The target is a fluoroacetyl-CoA-specific thioesterase-like domain-containing protein from Thalassolituus, or possibly one domain of it. Its site comprises an exposed strand near the N-terminus, the loop leading into it and a neighbouring helix.

Target sequence: MHIGQSYVFNYRVTESDTCALTATDQVKVLSTPQIVALMEHSARELLQPALVDGEALIVQTSILSVISPVSLGAELIIEASFQGVLHGLYETDISISDLAGVVARAQLVLSPGNTKDYYQAALKRQRGISAV

Starting minibinder, 74 residues: MLRFLVTNPAGRVYRIEVDISDGLIEVSARPAGADPSDSPRFRYRYDPDASPEEVERIARELLEDMLANLRRRQ

Modelled complex:
Amino acid sequence: MHIGQSYVFNYRVTESDTCALTATDQVKVLSTPQIVALMEHSARELLQPALVDGEALIVQTSILSVISPVSLGAELIIEASFQGVLHGLYETDISISDLAGVVARAQLVLSPGNTKDYYQAALKRQRGISAV
Amino acid sequence: MLRFLVTNPAGRVYRIEVDISDGLIEVSARPAGADPSDSPRFRYRYDPDASPEEVERIARELLEDMLANLRRRQ
């Protein structure tokens, strides 16, 4: 995988991707949780060829900037770019844009790990809590 | 431009296109019948001074990455 290699896809905003701005606001815009979900999806698709069977990617760090609101039905371009490996962690830069420009960007740092080990770590943590 | 069909393990058919323009390599995978503008793609901007052999090697690596990505899709 080359530094600067990217994964690019188009996405149309659907109603399930949106939220109201306030309790009384009837205007729906693309929600921040869905922006994060799209960005994590793009990073996982980009990096998947570098993984072996049984490995998954865990987001350790996310630095997000939401630059412009996005309406229902908007057509977006999402690009995740590989920026290298530092201390065993995958660094990525991600942008979401429309024809008018960038609407969100992030830096995601992802850790490769064995899915079974990750699940077992969560169970061990839960068992420790239950024993207190 | 190179074009061919791939069927993944789940039986889904994709049209693969490898496009090398000045400074840009794109490998796209479109599900059969999908609009070309909606296709996900691996992209790399290469040095304009790169040799043709280097550009071909990188294009093959991007193609292999796309094929690996498709093998894991449901």

The binder lays its fourth strand along the target's S6 and V8, while its helix runs from the target's H2 toward E45, Q48 and P49. All structures and binding changes here are computed, and none is confirmed by measurement. Mutations always refer to the binder, and each mutant is compared with the parent sequence, the best design up to that point.

The first mutant combines F42V and R73K. F42, on the pairing strand, rests against the target's Y7, L46 and P49, while loop residue R73 hydrogen-bonds to target Y7 and forms a salt bridge with E45. This variant will presumably bind on par with the parent sequence. V42 reaches only target Q5 and K73 keeps just the salt bridge, so the lost contacts seem dispensable here.

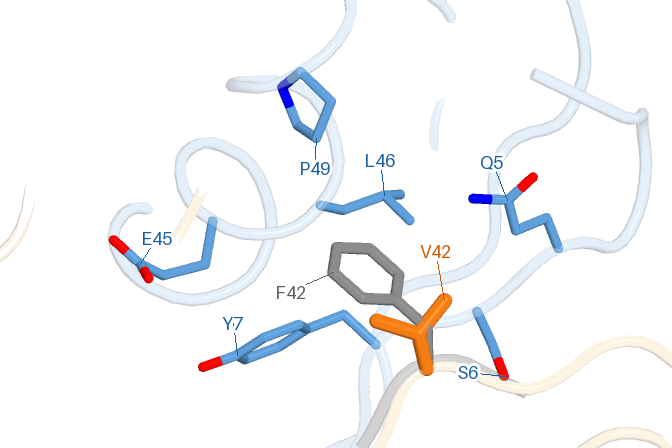
F42V near target Y7, L46 and P49, with the old side chain gray, the new one orange and target residues blue. Dashes in these pictures mark polar contacts in a single prediction; only those that persist from model to model count as bonds in the text.

N69H and R72Q alter the helix, where N69 hydrogen-bonds to the target's E45 and Q48, and R72 touches Q48 and pairs with D53. If the binder takes on both, its engagement will likely be preserved. H69 still bonds to target E45 and adds contact with Y7, perhaps offsetting the salt bridge that neutral Q72 gives up.

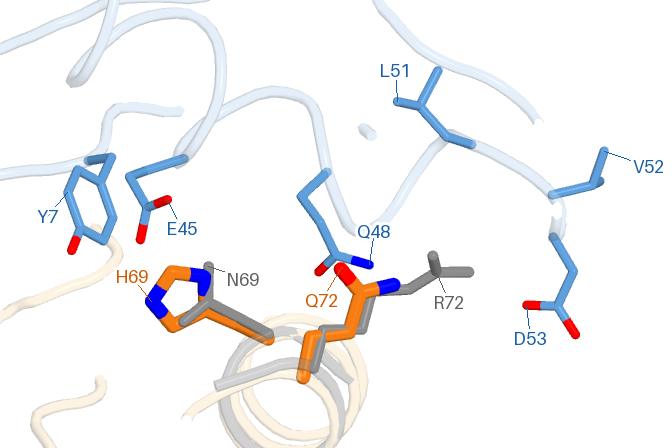
N69H and R72Q with target Y7, E45, Q48 and D53.

E26T changes a third-strand residue with no steady target contact, and A68V a helix residue that grazes the target's Q48 and P49. Relative to the parent sequence, the pair strengthens the predicted association, and both are carried forward. V68 settles against target P49, while T26 stays clear. A larger nonpolar group plausibly suits the proline ring, though neither mutation is tested alone.

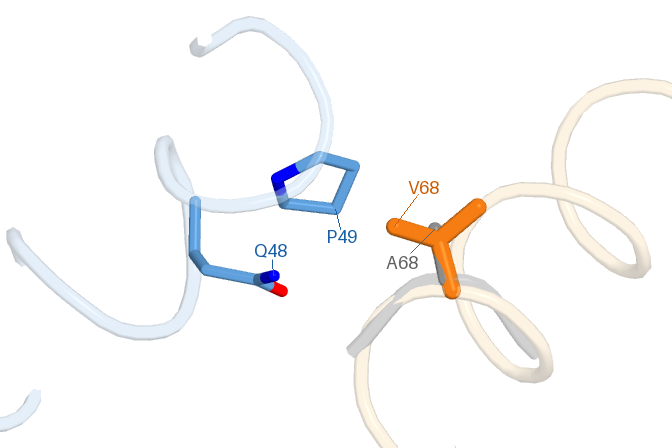
A68V beside target Q48 and P49.

R41K and D65R come next. Strand residue R41 pairs backbones with the target's V8 and covers its side chain, and helix residue D65 hydrogen-bonds to target Q5 and touches P49. With both in place, the modelled binder falls far short of the parent sequence. K41 keeps only the backbone pairing, and R65 touches target M1 and P49 without bonding to Q5. Either loss could be responsible.

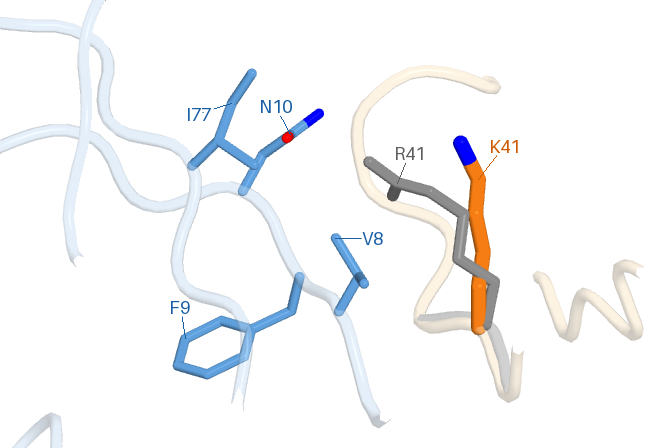
R41K with target V8, F9 and N10.

Y14F and R15Q lie on the second strand, without steady target contact. In this variant, the binder's hold is predicted to be stronger, and both mutations join the parent sequence. The new residues also stay off the target, and binder R73 loses its bond to target Y7, so the contacts do not explain the gain.

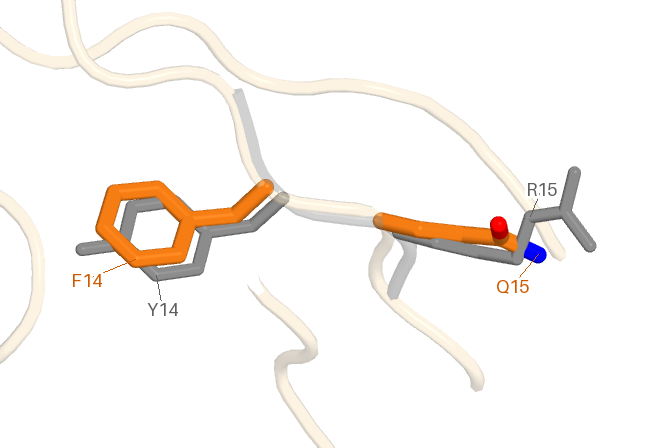
Y14F and R15Q, with no target residue close enough to draw.

P40I and F42M replace strand residues that both lean on the target's Y7, with F42 also reaching L46. The model says they leave the interface about as strong as before. Both new side chains meet target Y7, suggesting that its ring accepts various nonpolar partners.

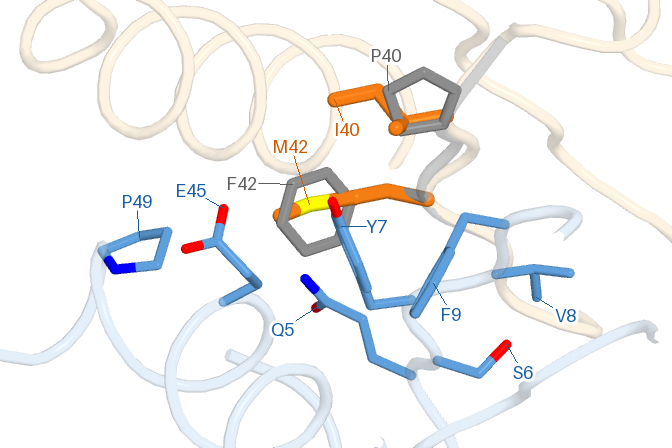
P40I and F42M around target Y7.

Another mutant combines P40I and F42M, at those same Y7-facing positions, with D47E in a loop that has no steady target contact. It will presumably bind about as well as the parent sequence. E47 makes no lasting contact either, and the extra methylene seems to matter little.

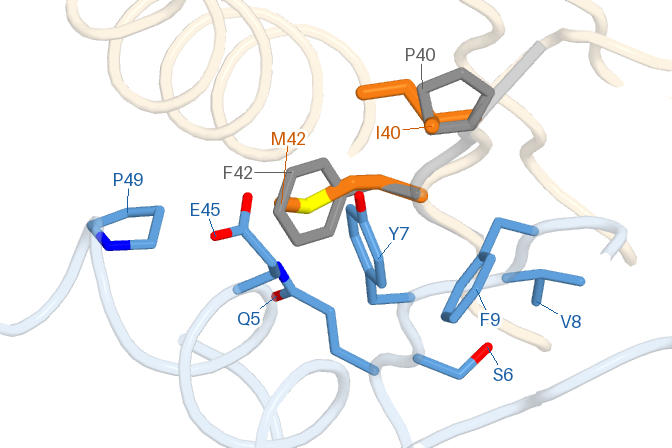
P40I and F42M near target Q5, Y7 and P49.

R41F, F42Y and Y44N rework the pairing strand. In the current parent sequence, R41 covers the target's V8 and also hydrogen-bonds to N10, F42 touches target Y7 and L46, and Y44 lies against H2 and Q5. If the binder takes on all three, its engagement will likely be severely impaired. F41 retains target V8 but cannot bond to N10, Y42 bonds to the E45 backbone, and N44 loses H2, as does binder I58. Losses at both ends of the strand may outweigh the new bond.

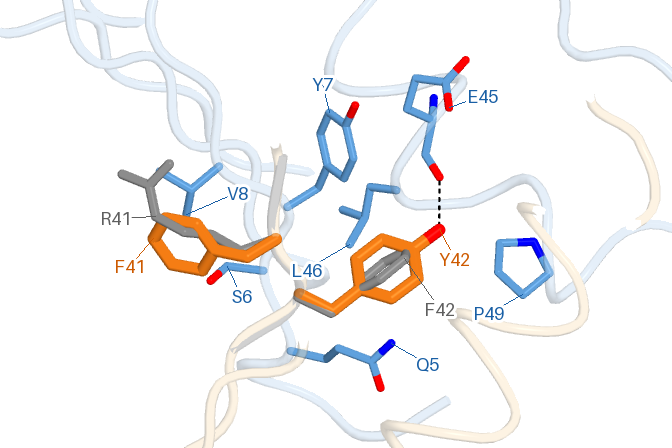
R41F and F42Y with target Y7, V8, E45 and P49.

S39F changes a loop residue that brushes the target's V8, and R41K replaces the arginine serving V8 and N10. Relative to the parent sequence, they greatly weaken the computed association. F39 adds little contact, K41 keeps only its backbone pairing, and binder S37 loses its bond to target N10. Lysine preserves the charge, so arginine's reach and flat guanidinium group may be what counts.

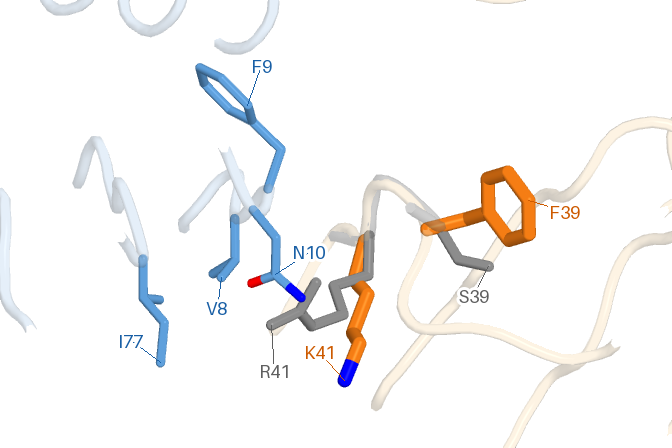
S39F and R41K near target V8, F9 and N10.

R41Q alters the same V8 and N10 partner, together with L62K, where the helix leucine rests on the target's Q5. With these in place, the binder is expected to underperform the parent sequence by a wide margin. Q41 holds only the backbone pairing. K62 bonds to target Q5, but binder D65 stops doing so and binder V68 leaves P49, suggesting that strand and helix both suffer.

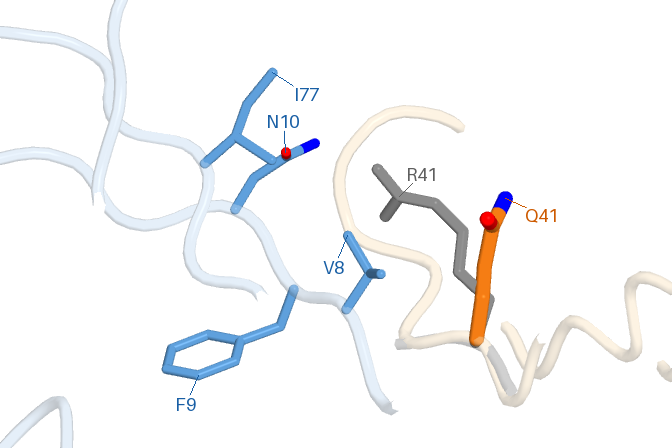
R41Q beside target V8 and N10.

R41I and L62W put hydrophobic residues at those two positions, which face the target's V8 and N10, and Q5, respectively. In this variant, the predicted hold is far weaker. The binder cannot be placed reliably, so no contacts can be read, and crowding by tryptophan is only a guess.

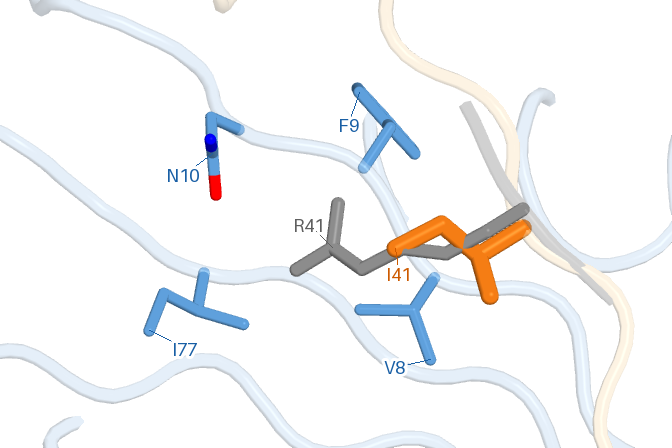
R41I with target V8, F9 and N10.

R43K, Y44F and L62V are conservative mutations. R43 pairs backbones with the target's S6 and touches V8, Y44 meets target H2 and Q5, and L62 meets Q5. The model says the interface stays about as strong. K43 and F44 keep those contacts, F44 adds target G4, and V62 only skims H2 and Q5. The tyrosine hydroxyl and the full length of leucine appear unnecessary.

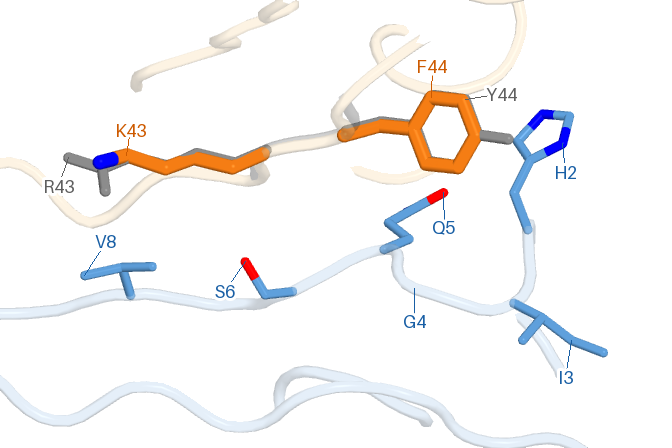
R43K and Y44F along target H2, G4, Q5, S6 and V8.

F42W, R43I and R72V replace residues touching the target's Y7 and L46, S6 and V8, and Q48, respectively. This variant will presumably bind far more weakly than the parent sequence. W42 spreads onto target M1, Q5 and P49, and I43 keeps the old contacts, but V72 disengages and binder R73 loses its salt bridge with target E45. Removing two arginines may cost more than the larger ring supplies.

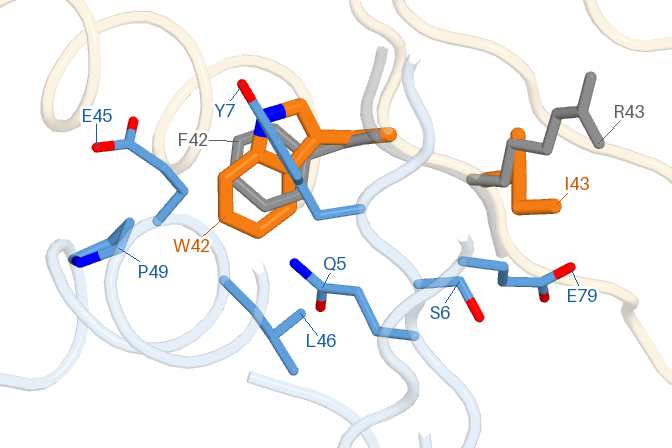
F42W and R43I with target Q5, S6, Y7, L46 and E79.

R41E reverses the charge facing the target's V8 and N10, and V68A trims the side chain on target P49. If the binder takes on both, its engagement will likely be impaired. E41 keeps only the backbone pairing, while A68 still reaches the proline, making position 41 the likelier cause.

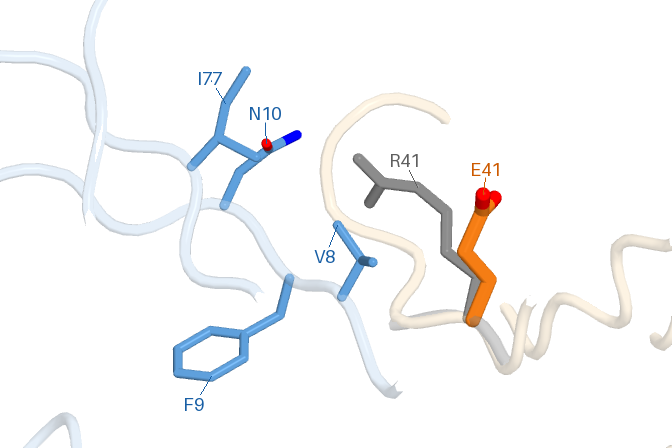
R41E near target V8 and N10.

R41I, at the V8 and N10 contact, is next joined by N69W and R72Q. N69 bonds to the target's E45 backbone and touches P49, and R72 lies against Q48. Relative to the parent sequence, the three sharply weaken the modelled association. W69 contacts target Y7, E45 and Q48, and Q72 bonds to Q48, but I41 retains only backbone pairing. The added helix contacts apparently do not compensate.

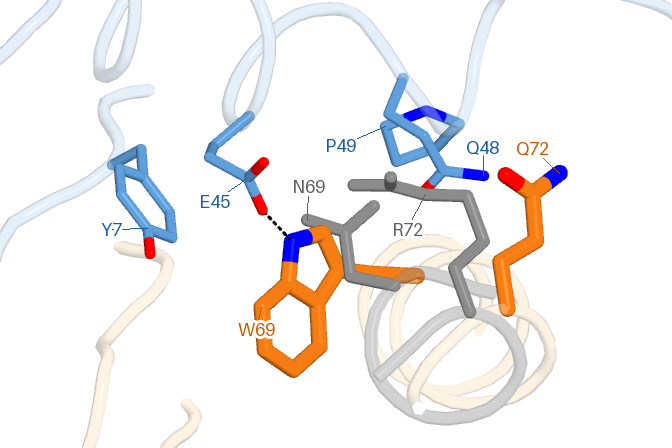
N69W and R72Q with target Y7, E45, Q48 and P49.

R41H, F42L and I58V change the residues on the target's V8 and N10, Y7 and L46, and H2, respectively. With them in place, the binder is predicted to underperform the parent sequence. H41 keeps target V8 without N10, L42 keeps Y7 without L46, and V58 still meets H2. Covering V8 is probably only part of the arginine's job.

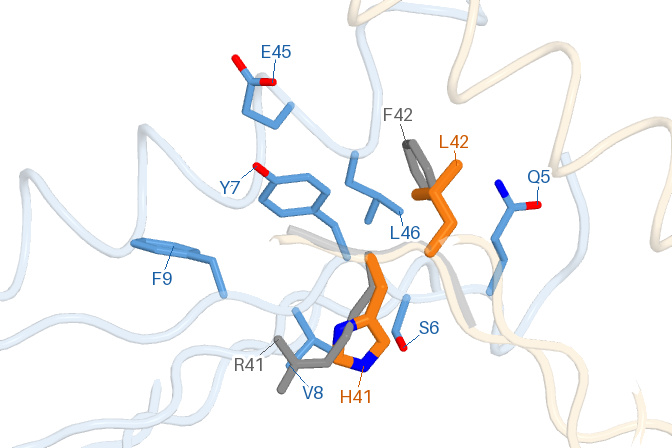
R41H and F42L with target Y7, V8 and L46.

V18I changes a second-strand residue with no steady target contact, P40V the proline on the target's Y7, and E61D a helix residue hydrogen-bonded to target H2. In this variant, the computed hold is stronger, and all three are carried forward. I18 stays off the target, V40 keeps Y7, and D61 both bonds to H2 and nestles against it. Binder N69 and R73 regain bonds to target E45 and Y7, though they also do so in weaker mutants. The shorter acid may fit the histidine better, and valine may suit a strand better than proline, but neither effect is isolated.

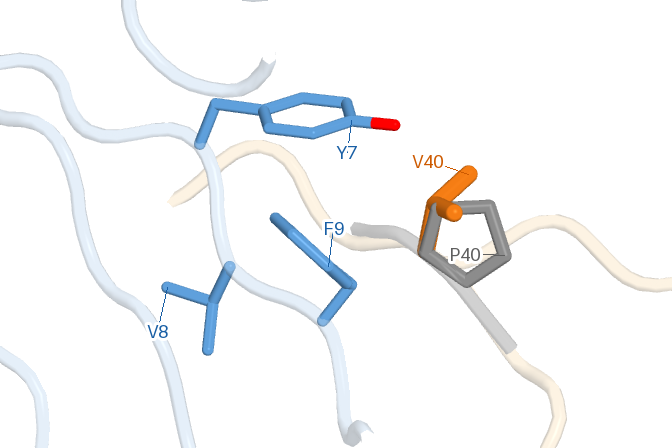
P40V beside target Y7, V8 and F9.

S39D alters the loop serine that skims the target's V8 and F9, and Y44L the ring lying over target H2, G4 and Q5. The model says interface strength is essentially unchanged. D39 remains peripheral and L44 covers the same residues, so an aromatic ring seems optional there.

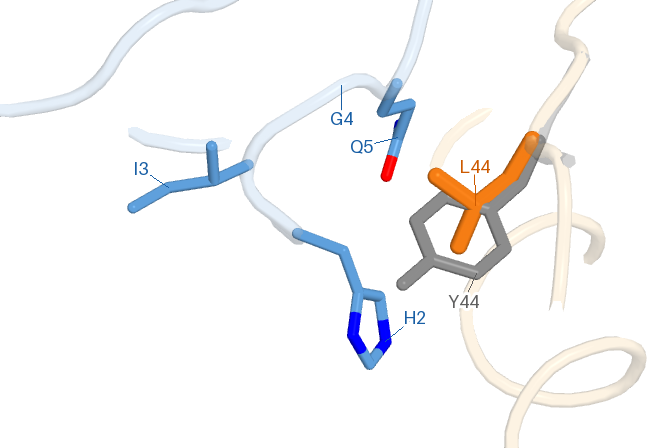
Y44L over target H2, G4 and Q5.

The best design overall carries Y14F, R15Q, V18I, E26T, P40V, E61D and A68V. It is predicted to bind far better than the starting design, with a confidently modelled interface.

Final sequence: MLRFLVTNPAGRVFQIEIDISDGLITVSARPAGADPSDSVRFRYRYDPDASPEEVERIARDLLEDMLVNLRRRQ

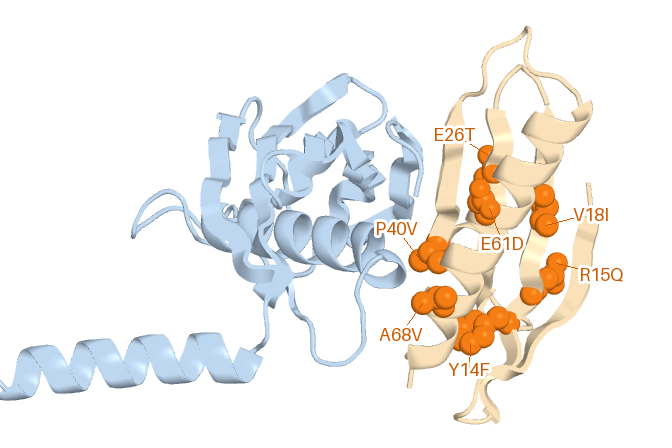
The final complex, with the target pale blue, the binder pale orange and side chains that differ from the start as orange spheres.

The predictions favor a binder whose positions 41 and 43 pair backbones with the target's V8 and S6. Position 41 is best left as arginine, covering target V8 and bonding to N10. Every mutant replacing it has weaker predicted binding, although each also carries other mutations. Position 43 tolerates lysine, but its arginine pairs with target E79 in the final design. Nonpolar side chains suit binder positions 40 and 42 against target Y7, and position 44 over H2 and Q5.

Along the helix, the predictions favor aspartates at 61 and 65 for the target's H2 and Q5, aliphatic residues at 58 and 62, and valine at 68 against target P49. A hydrogen-bond donor at 69 and a positive charge at 73 suit target E45, while a long polar residue at 72 suits Q48. They argue for caution with arginine at 65, lysine or tryptophan at 62, asparagine at 44, and the combination of F42W, R43I and R72V, all seen only in mutants with much weaker predicted binding.